The starting design is an 89-residue minibinder that rests its second and third helices against a PapB/FocB family fimbrial expression transcriptional regulator from Escherichia coli.

Target sequence: MRQFLFMANDSDRYINAGCMTDVHFEGLVLISSIHSKKTINALREYLVNGISRKDACKKHNVSQGYFSVCLKKVREANNCASKLAAYYYR

Starting binder: SEARRRRIRMLNRVKREVNGIMDRLAEEAKETDDKQAILWKADDILKELYPRYDEEIDASGSPNAEEMYNALADIGFDAKKDLKRRVLA

In silico complex, binder last:
Amino acid sequence: MRQFLFMANDSDRYINAGCMTDVHFEGLVLISSIHSKKTINALREYLVNGISRKDACKKHNVSQGYFSVCLKKVREANNCASKLAAYYYR
Amino acid sequence: SEARRRRIRMLNRVKREVNGIMDRLAEEAKETDDKQAILWKADDILKELYPRYDEEIDASGSPNAEEMYNALADIGFDAKKDLKRRVLA
């Protein structure tokens, strides 16, 4: 399925399953200060590969509660990056 | 309702537990130069703590489990953000 709203201008509404490329995801993880490898892998399954949050968390043995804490960090990082984007385009 | 009161009691308990942990870590941070290690320790503690909260939510049989996961996540996220400000101030 193609989503023409991959890049969220309002990150809270458009960050969902399968919404970003792996390169985009890796950048957000880097600036989000998430260090748990299993949690990063669960987030990748959800955000890049489109696996449901429940299945991604079960696969990687991550609590859905803690997954949600880290997803909120990724959403915040994406919102910040979106607001800063104008400073890097000509 | 009893379900609503039970939900509120859990949220209040989790907030107390999480903020208490962050307060102790903030005190610990005063005795070390390695502030980042304190922030990582906070992350590790929440990672190990939240599975127990998940078990409570799941055992309750609530049809709104995801809303509860998110409400508890707000508590953890806000507490860590506040700890970061206190530790790096």
């Amino acid at each position: 399925m193609r989503q023409f709203l991959f890049m969220a201008n309002d990150s809270d509404r458009y960050i969902n399953a399968g919404c970003m490329t792996d390169v985009h995801f890796e950048g957000l993880v880097l600036i989000s200060s998430i260090h748990s490898k299993k949690t990063i892998n669960a987030l990748r399954e959800y955000l890049v590969n489109g696996i449901s949050r429940k299945d991604a968390c079960k696969k990687h043995n991550v609590s859905q509660g803690y997954f949600s804490v880290c997803l909120k960090k990724v959403r915040e990082a994406n919102n910040c990056a979106s607001k800063l984007a104008a400073y890097y385009y000509r | 309702s009893e379900a609503r009161r039970r939900r509120i009691r859990m949220l209040n308990r989790v907030k107390r537990e999480v903020n208490g942990i962050m307060d102790r870590l903030a005190e610990e941070a005063k005795e070390t130069d390695d502030k980042q290690a304190i922030l990582w320790k906070a992350d590790d503690i929440l990672k190990e703590l939240y599975p127990r909260y998940d078990e409570e939510i799941d055992a309750s049989g609530s049809p709104n489990a995801e809303e509860m996961y998110n409400a508890l996540a707000d508590i953890g996220f806000d507490a860590k953000k506040d700890l970061k400000r206190r530790v790096l101030a």

The binder's helix 2 runs past target His35, Tyr66 and Ser63, while helix 3 lies along the target helix spanning Gln64 to Glu76. All structures and outcomes here come from prediction rather than measurement, and real binding may differ. Each variant makes one substitution in the reference, the best design so far.

## Position 70

Problem: What does Asn70Glu do in helix 3?

Solution: Computed binding goes up sharply, and the variant becomes the reference. Glu70 keeps asparagine's hydrogen bond to target Ser68 and adds salt bridges to target Arg53 and Lys72. A longer, acidic side chain apparently suits this basic patch.

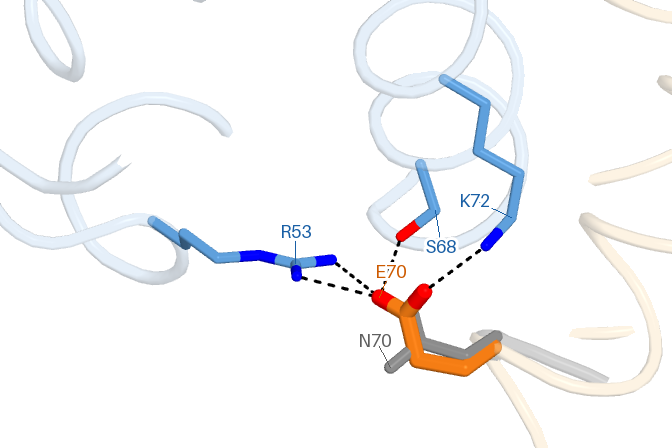
Asn70Glu with target Arg53, Ser68 and Lys72; close-ups show the old side chain gray, the new one orange and target residues blue. Dashes in these pictures mark polar contacts in a single prediction; a bond that most other predictions lack is treated as absent in the text.

## Position 73

Problem: How does Ala73Leu fare, also in helix 3?

Solution: It is a far poorer predicted binder. Alanine nestles against target Ser68, Val69 and Lys72, whereas the leucine variant has no reliable modelled placement. There is probably too little room.

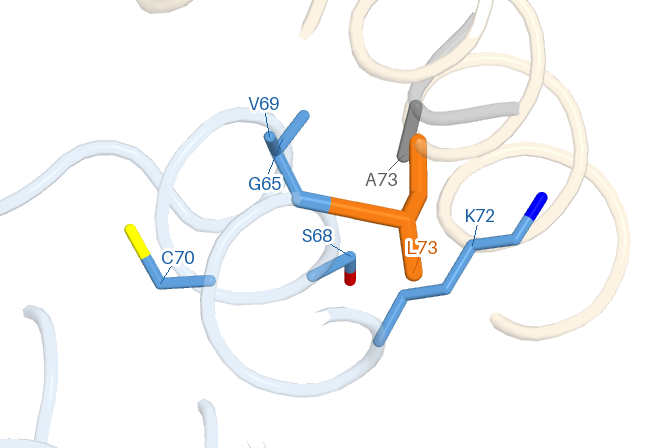
Ala73Leu with target Gly65, Ser68, Val69 and Lys72.

## Position 77

Problem: What follows from Phe77Tyr, further along helix 3?

Solution: The variant comes out far behind in the prediction. Both rings lie against target Lys72, Lys73 and Glu76. The hydroxyl adds a hydrogen bond to Glu76, but binder Ala73 loses touch with target Lys72, perhaps reflecting a shifted fit.

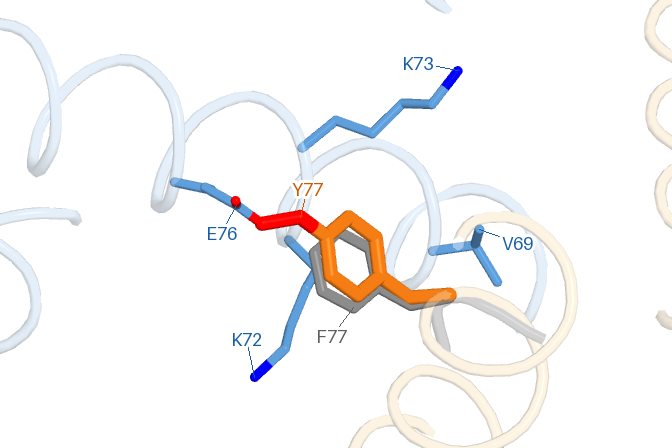
Phe77Tyr with target Lys72, Lys73 and Glu76.

## Position 47

Problem: What does the charge reversal Lys47Glu do in helix 2?

Solution: The variant is predicted to bind more tightly and becomes the reference. Lysine touches only target Tyr66. Glutamate keeps that contact, meets target Lys38 and hydrogen bonds to target Ser36 and Thr39. Removing a positive charge near Lys38 plausibly helps.

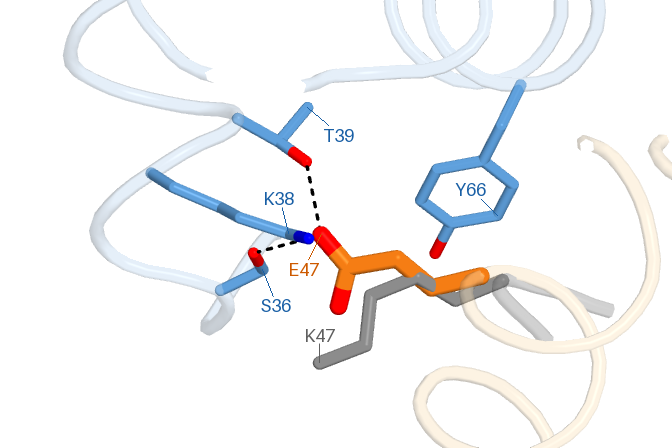
Lys47Glu with target Ser36, Lys38, Thr39 and Tyr66.

## Position 43

Problem: Does Asp43Asn matter in helix 2?

Solution: Computed binding is about level, so Asp43 stays. The binder's backbone here hydrogen bonds to target Tyr66 either way, and asparagine also touches target His35. The charge seems dispensable.

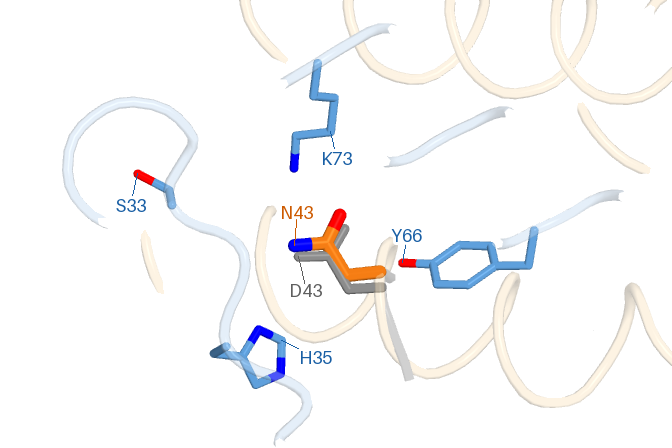
Asp43Asn with target His35 and Tyr66.

## Position 77, glutamine

Problem: What is the effect of Phe77Gln?

Solution: The variant is predicted to bind more weakly. Glutamine still touches target Lys72 and hydrogen bonds to target Glu76, but gives up the ring's packing against target Lys73 and Glu76.

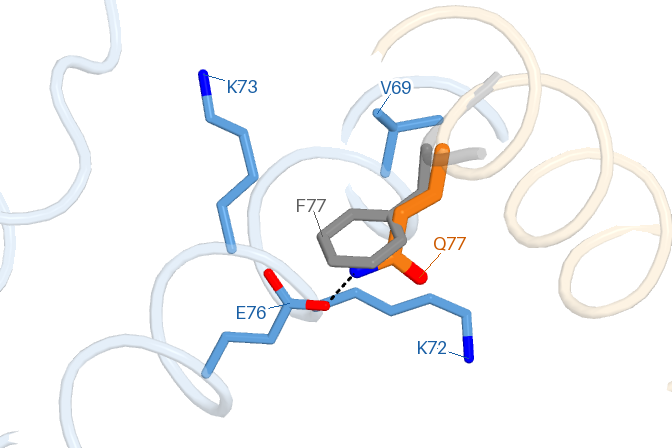
Phe77Gln with target Lys72, Lys73 and Glu76.

## Position 40

Problem: How does Trp40Asn fare, early in helix 2?

Solution: The prediction barely moves, and Trp40 stays. Both side chains touch target His35, suggesting that the large ring adds little.

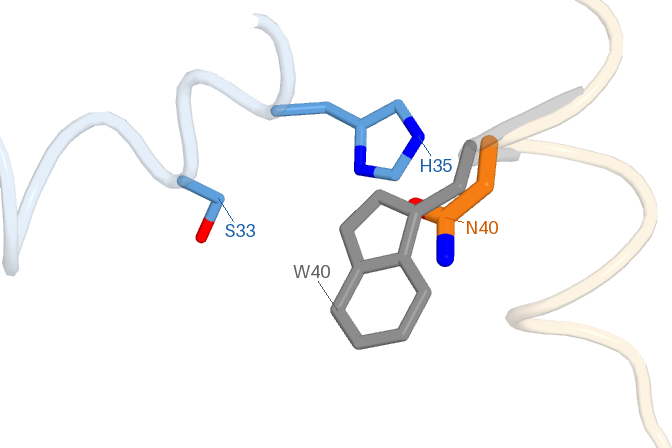
Trp40Asn with target Ser33 and His35.

## Position 47, tyrosine

Problem: What does Glu47Tyr do?

Solution: Computed binding goes down steeply. Tyrosine loses the hydrogen bonds to target Ser36 and Thr39, though it contacts target Ser36, Lys38, Val62 and Tyr66 and bonds to the target's Asn61 backbone. Binder Asp43 gains contacts too. The ring may force a less favorable fit despite these additions.

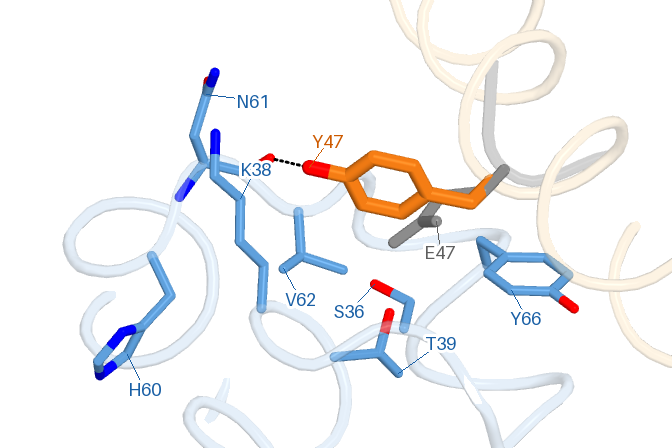
Glu47Tyr with target Ser36, Lys38, Thr39, Asn61, Val62 and Tyr66.

## Position 47, leucine

Problem: And Glu47Leu?

Solution: It comes out roughly even in the prediction, so Glu47 stays. Leucine still lies against target Lys38 and Tyr66, without the hydrogen bonds. Moderate size and no positive charge therefore seem to matter more than those bonds.

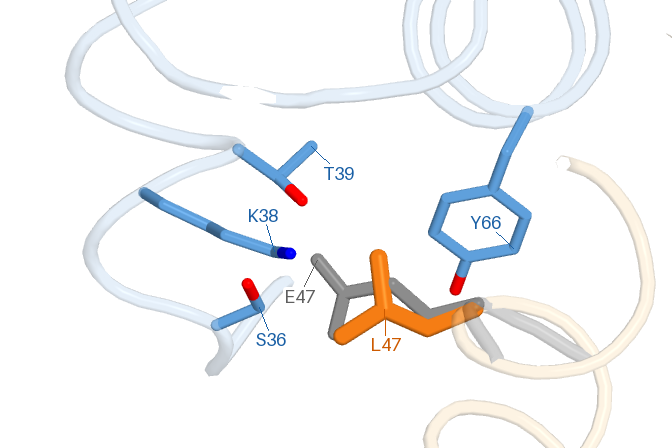
Glu47Leu with target Ser36, Lys38, Thr39 and Tyr66.

## Position 43, tyrosine

Problem: What comes of Asp43Tyr?

Solution: The substitution is computed to be unfavorable. The backbone hydrogen bond to target Tyr66 survives, the ring adds packing there, and binder Lys80 is no longer near the like charge of target Lys73. These contacts do not explain the decline.

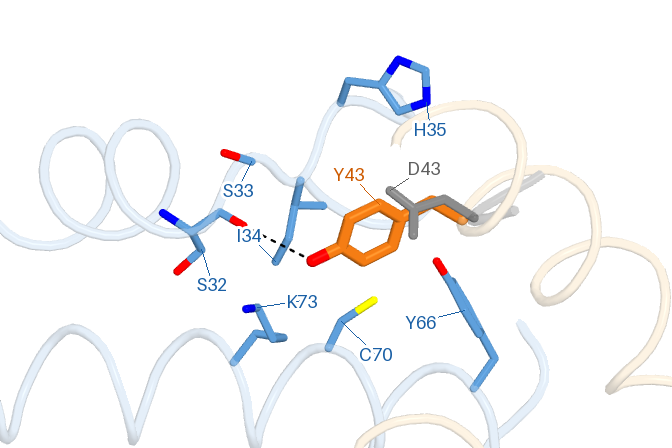
Asp43Tyr with target His35, Tyr66 and Lys73.

## Position 77, asparagine

Problem: How does Phe77Asn compare?

Solution: Predicted binding is essentially unchanged, and Phe77 stays. Asparagine trades the ring's contacts for packing and a hydrogen bond to the backbone at target Val69, which may compensate. A ring is thus not essential, and both variants that bond to target Glu76 from here fall behind in the prediction.

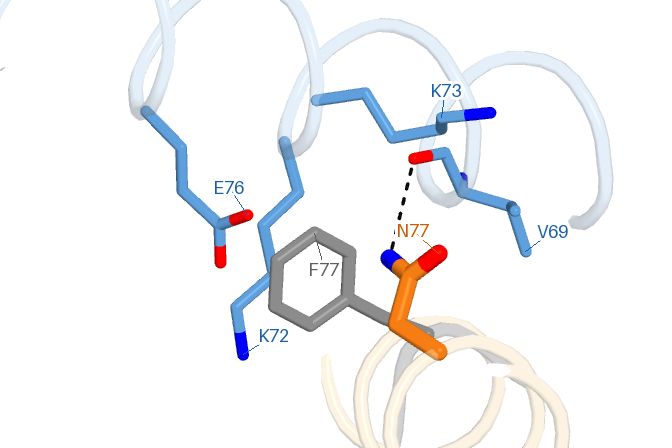
Phe77Asn with target Val69, Lys72, Lys73 and Glu76.

## Position 46

Problem: What does Leu46Ile do in helix 2?

Solution: It is computed to be about neutral, and Leu46 stays. Either hydrophobic side chain rests on target Tyr66. Binder Asp43 loses its bond to that tyrosine and binder Glu70 its salt bridge to target Lys72, at no clear cost.

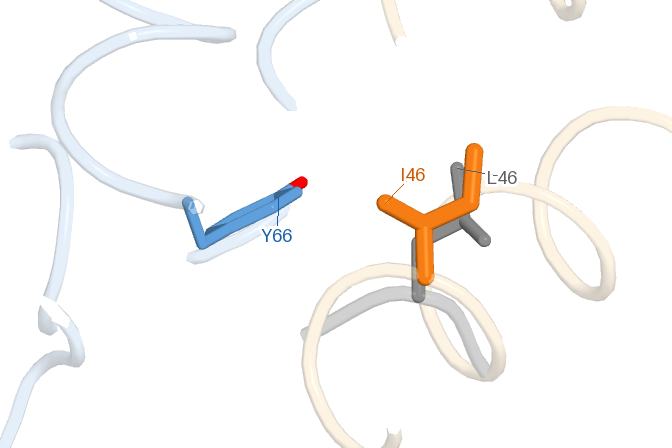
Leu46Ile with target Tyr66.

## Position 73, phenylalanine

Problem: What is the effect of Ala73Phe?

Solution: The variant is a much poorer predicted binder, and its position on the target is uncertain. As with leucine, the side chain probably overfills alanine's space against target Ser68, Val69 and Lys72.

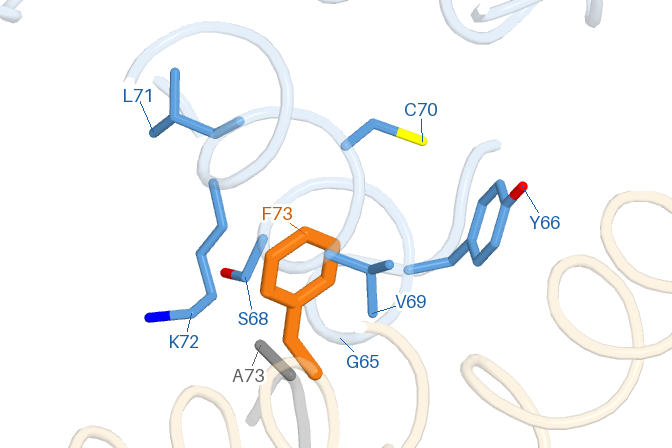
Ala73Phe laid onto the earlier design's pose, with target Ser68, Val69 and Lys72.

## Position 81

Problem: How does Lys81His fare, late in helix 3?

Solution: Computed binding holds about steady, so Lys81 stays. A hydrogen bond replaces the salt bridge to target Glu76, and either seems adequate.

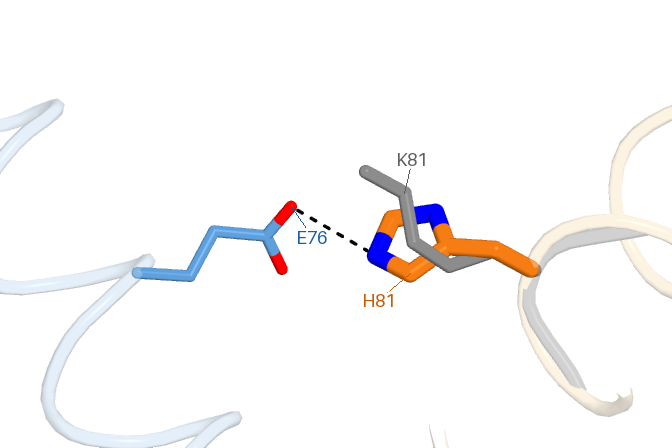
Lys81His with target Glu76.

## Position 73, leucine

Problem: What does Ala73Leu do now that the reference carries Glu47?

Solution: Again it comes out far behind in the prediction, with no dependable binding arrangement. The change in helix 2 apparently makes no extra room beside target Ser68, Val69 and Lys72.

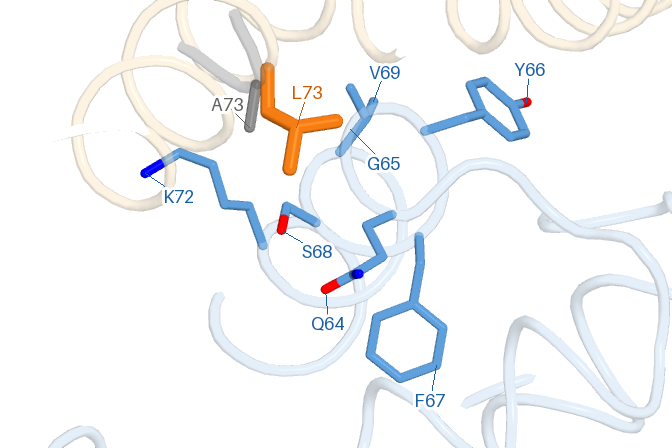
Ala73Leu laid onto the earlier design's pose, with target Ser68, Val69 and Lys72.

## Position 54

Problem: What follows from Asp54Asn in helix 2?

Solution: Computed binding goes down. Aspartate hydrogen bonds to the target backbone at Gln64 and Gly65. Asparagine still touches target Ser63 but keeps only the Gly65 bond. A carboxylate likely suits the backbone NH groups at the start of this target helix better.

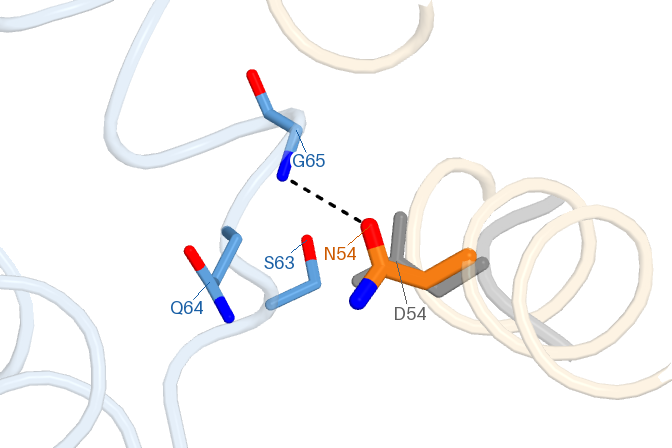
Asp54Asn with target Ser63, Gln64 and Gly65.

## Position 68

Problem: What does Met68Glu do in helix 3?

Solution: The variant comes out ahead in the prediction and becomes the reference. Neither side chain makes lasting contact with the target, so the cause is unclear. Added negative charge might complement the target's basic surface from a distance.

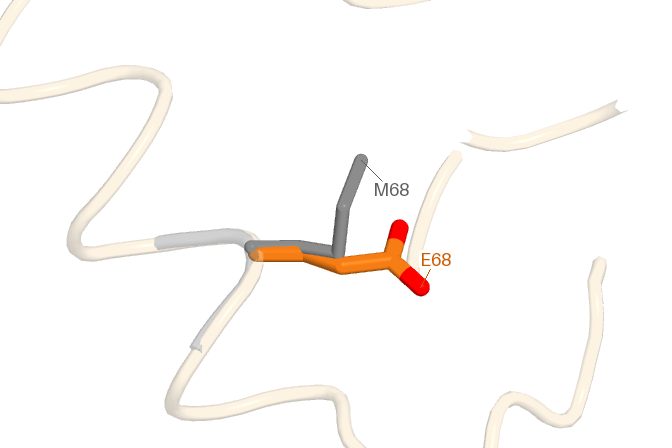
Met68Glu, with no target residue close enough to be drawn.

## The resulting design

The best design carries Asn70Glu, Lys47Glu and Met68Glu. It is predicted to bind far more tightly than the start, with a confidently modelled interface.

Final binder: SEARRRRIRMLNRVKREVNGIMDRLAEEAKETDDKQAILWKADDILEELYPRYDEEIDASGSPNAEEEYEALADIGFDAKKDLKRRVLA

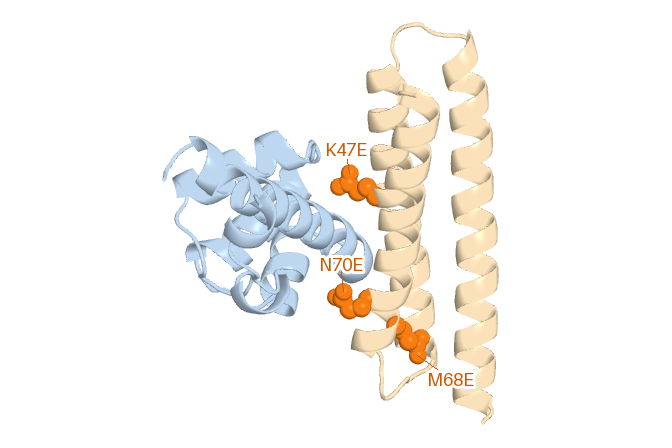
The final complex, with the target pale blue, the binder pale orange and side chains that differ from the start as orange spheres.

## What this target wants

The predictions favor acidic side chains at two binder positions in particular: Glu70, reaching target Arg53, Ser68 and Lys72, and Asp54, meeting the target backbone at Gln64 and Gly65. They favor alanine at binder position 73, where leucine and phenylalanine are both heavily penalized.

Binder position 47, beside target Lys38 and Tyr66, does best with glutamate or leucine, and poorly with lysine or tyrosine. Position 77 accepts phenylalanine or asparagine, but tyrosine and glutamine are to be avoided, as is tyrosine at 43. Glutamate is favored over methionine at 68, away from the interface.

Binder Leu46 and Tyr50 cover target Tyr66, with isoleucine serving equally at 46 and position 50 untested. Positions 40 and 81 tolerate the polar replacements tried. Overall, the predictions favor well-placed negative charge and a close fit over added bulk.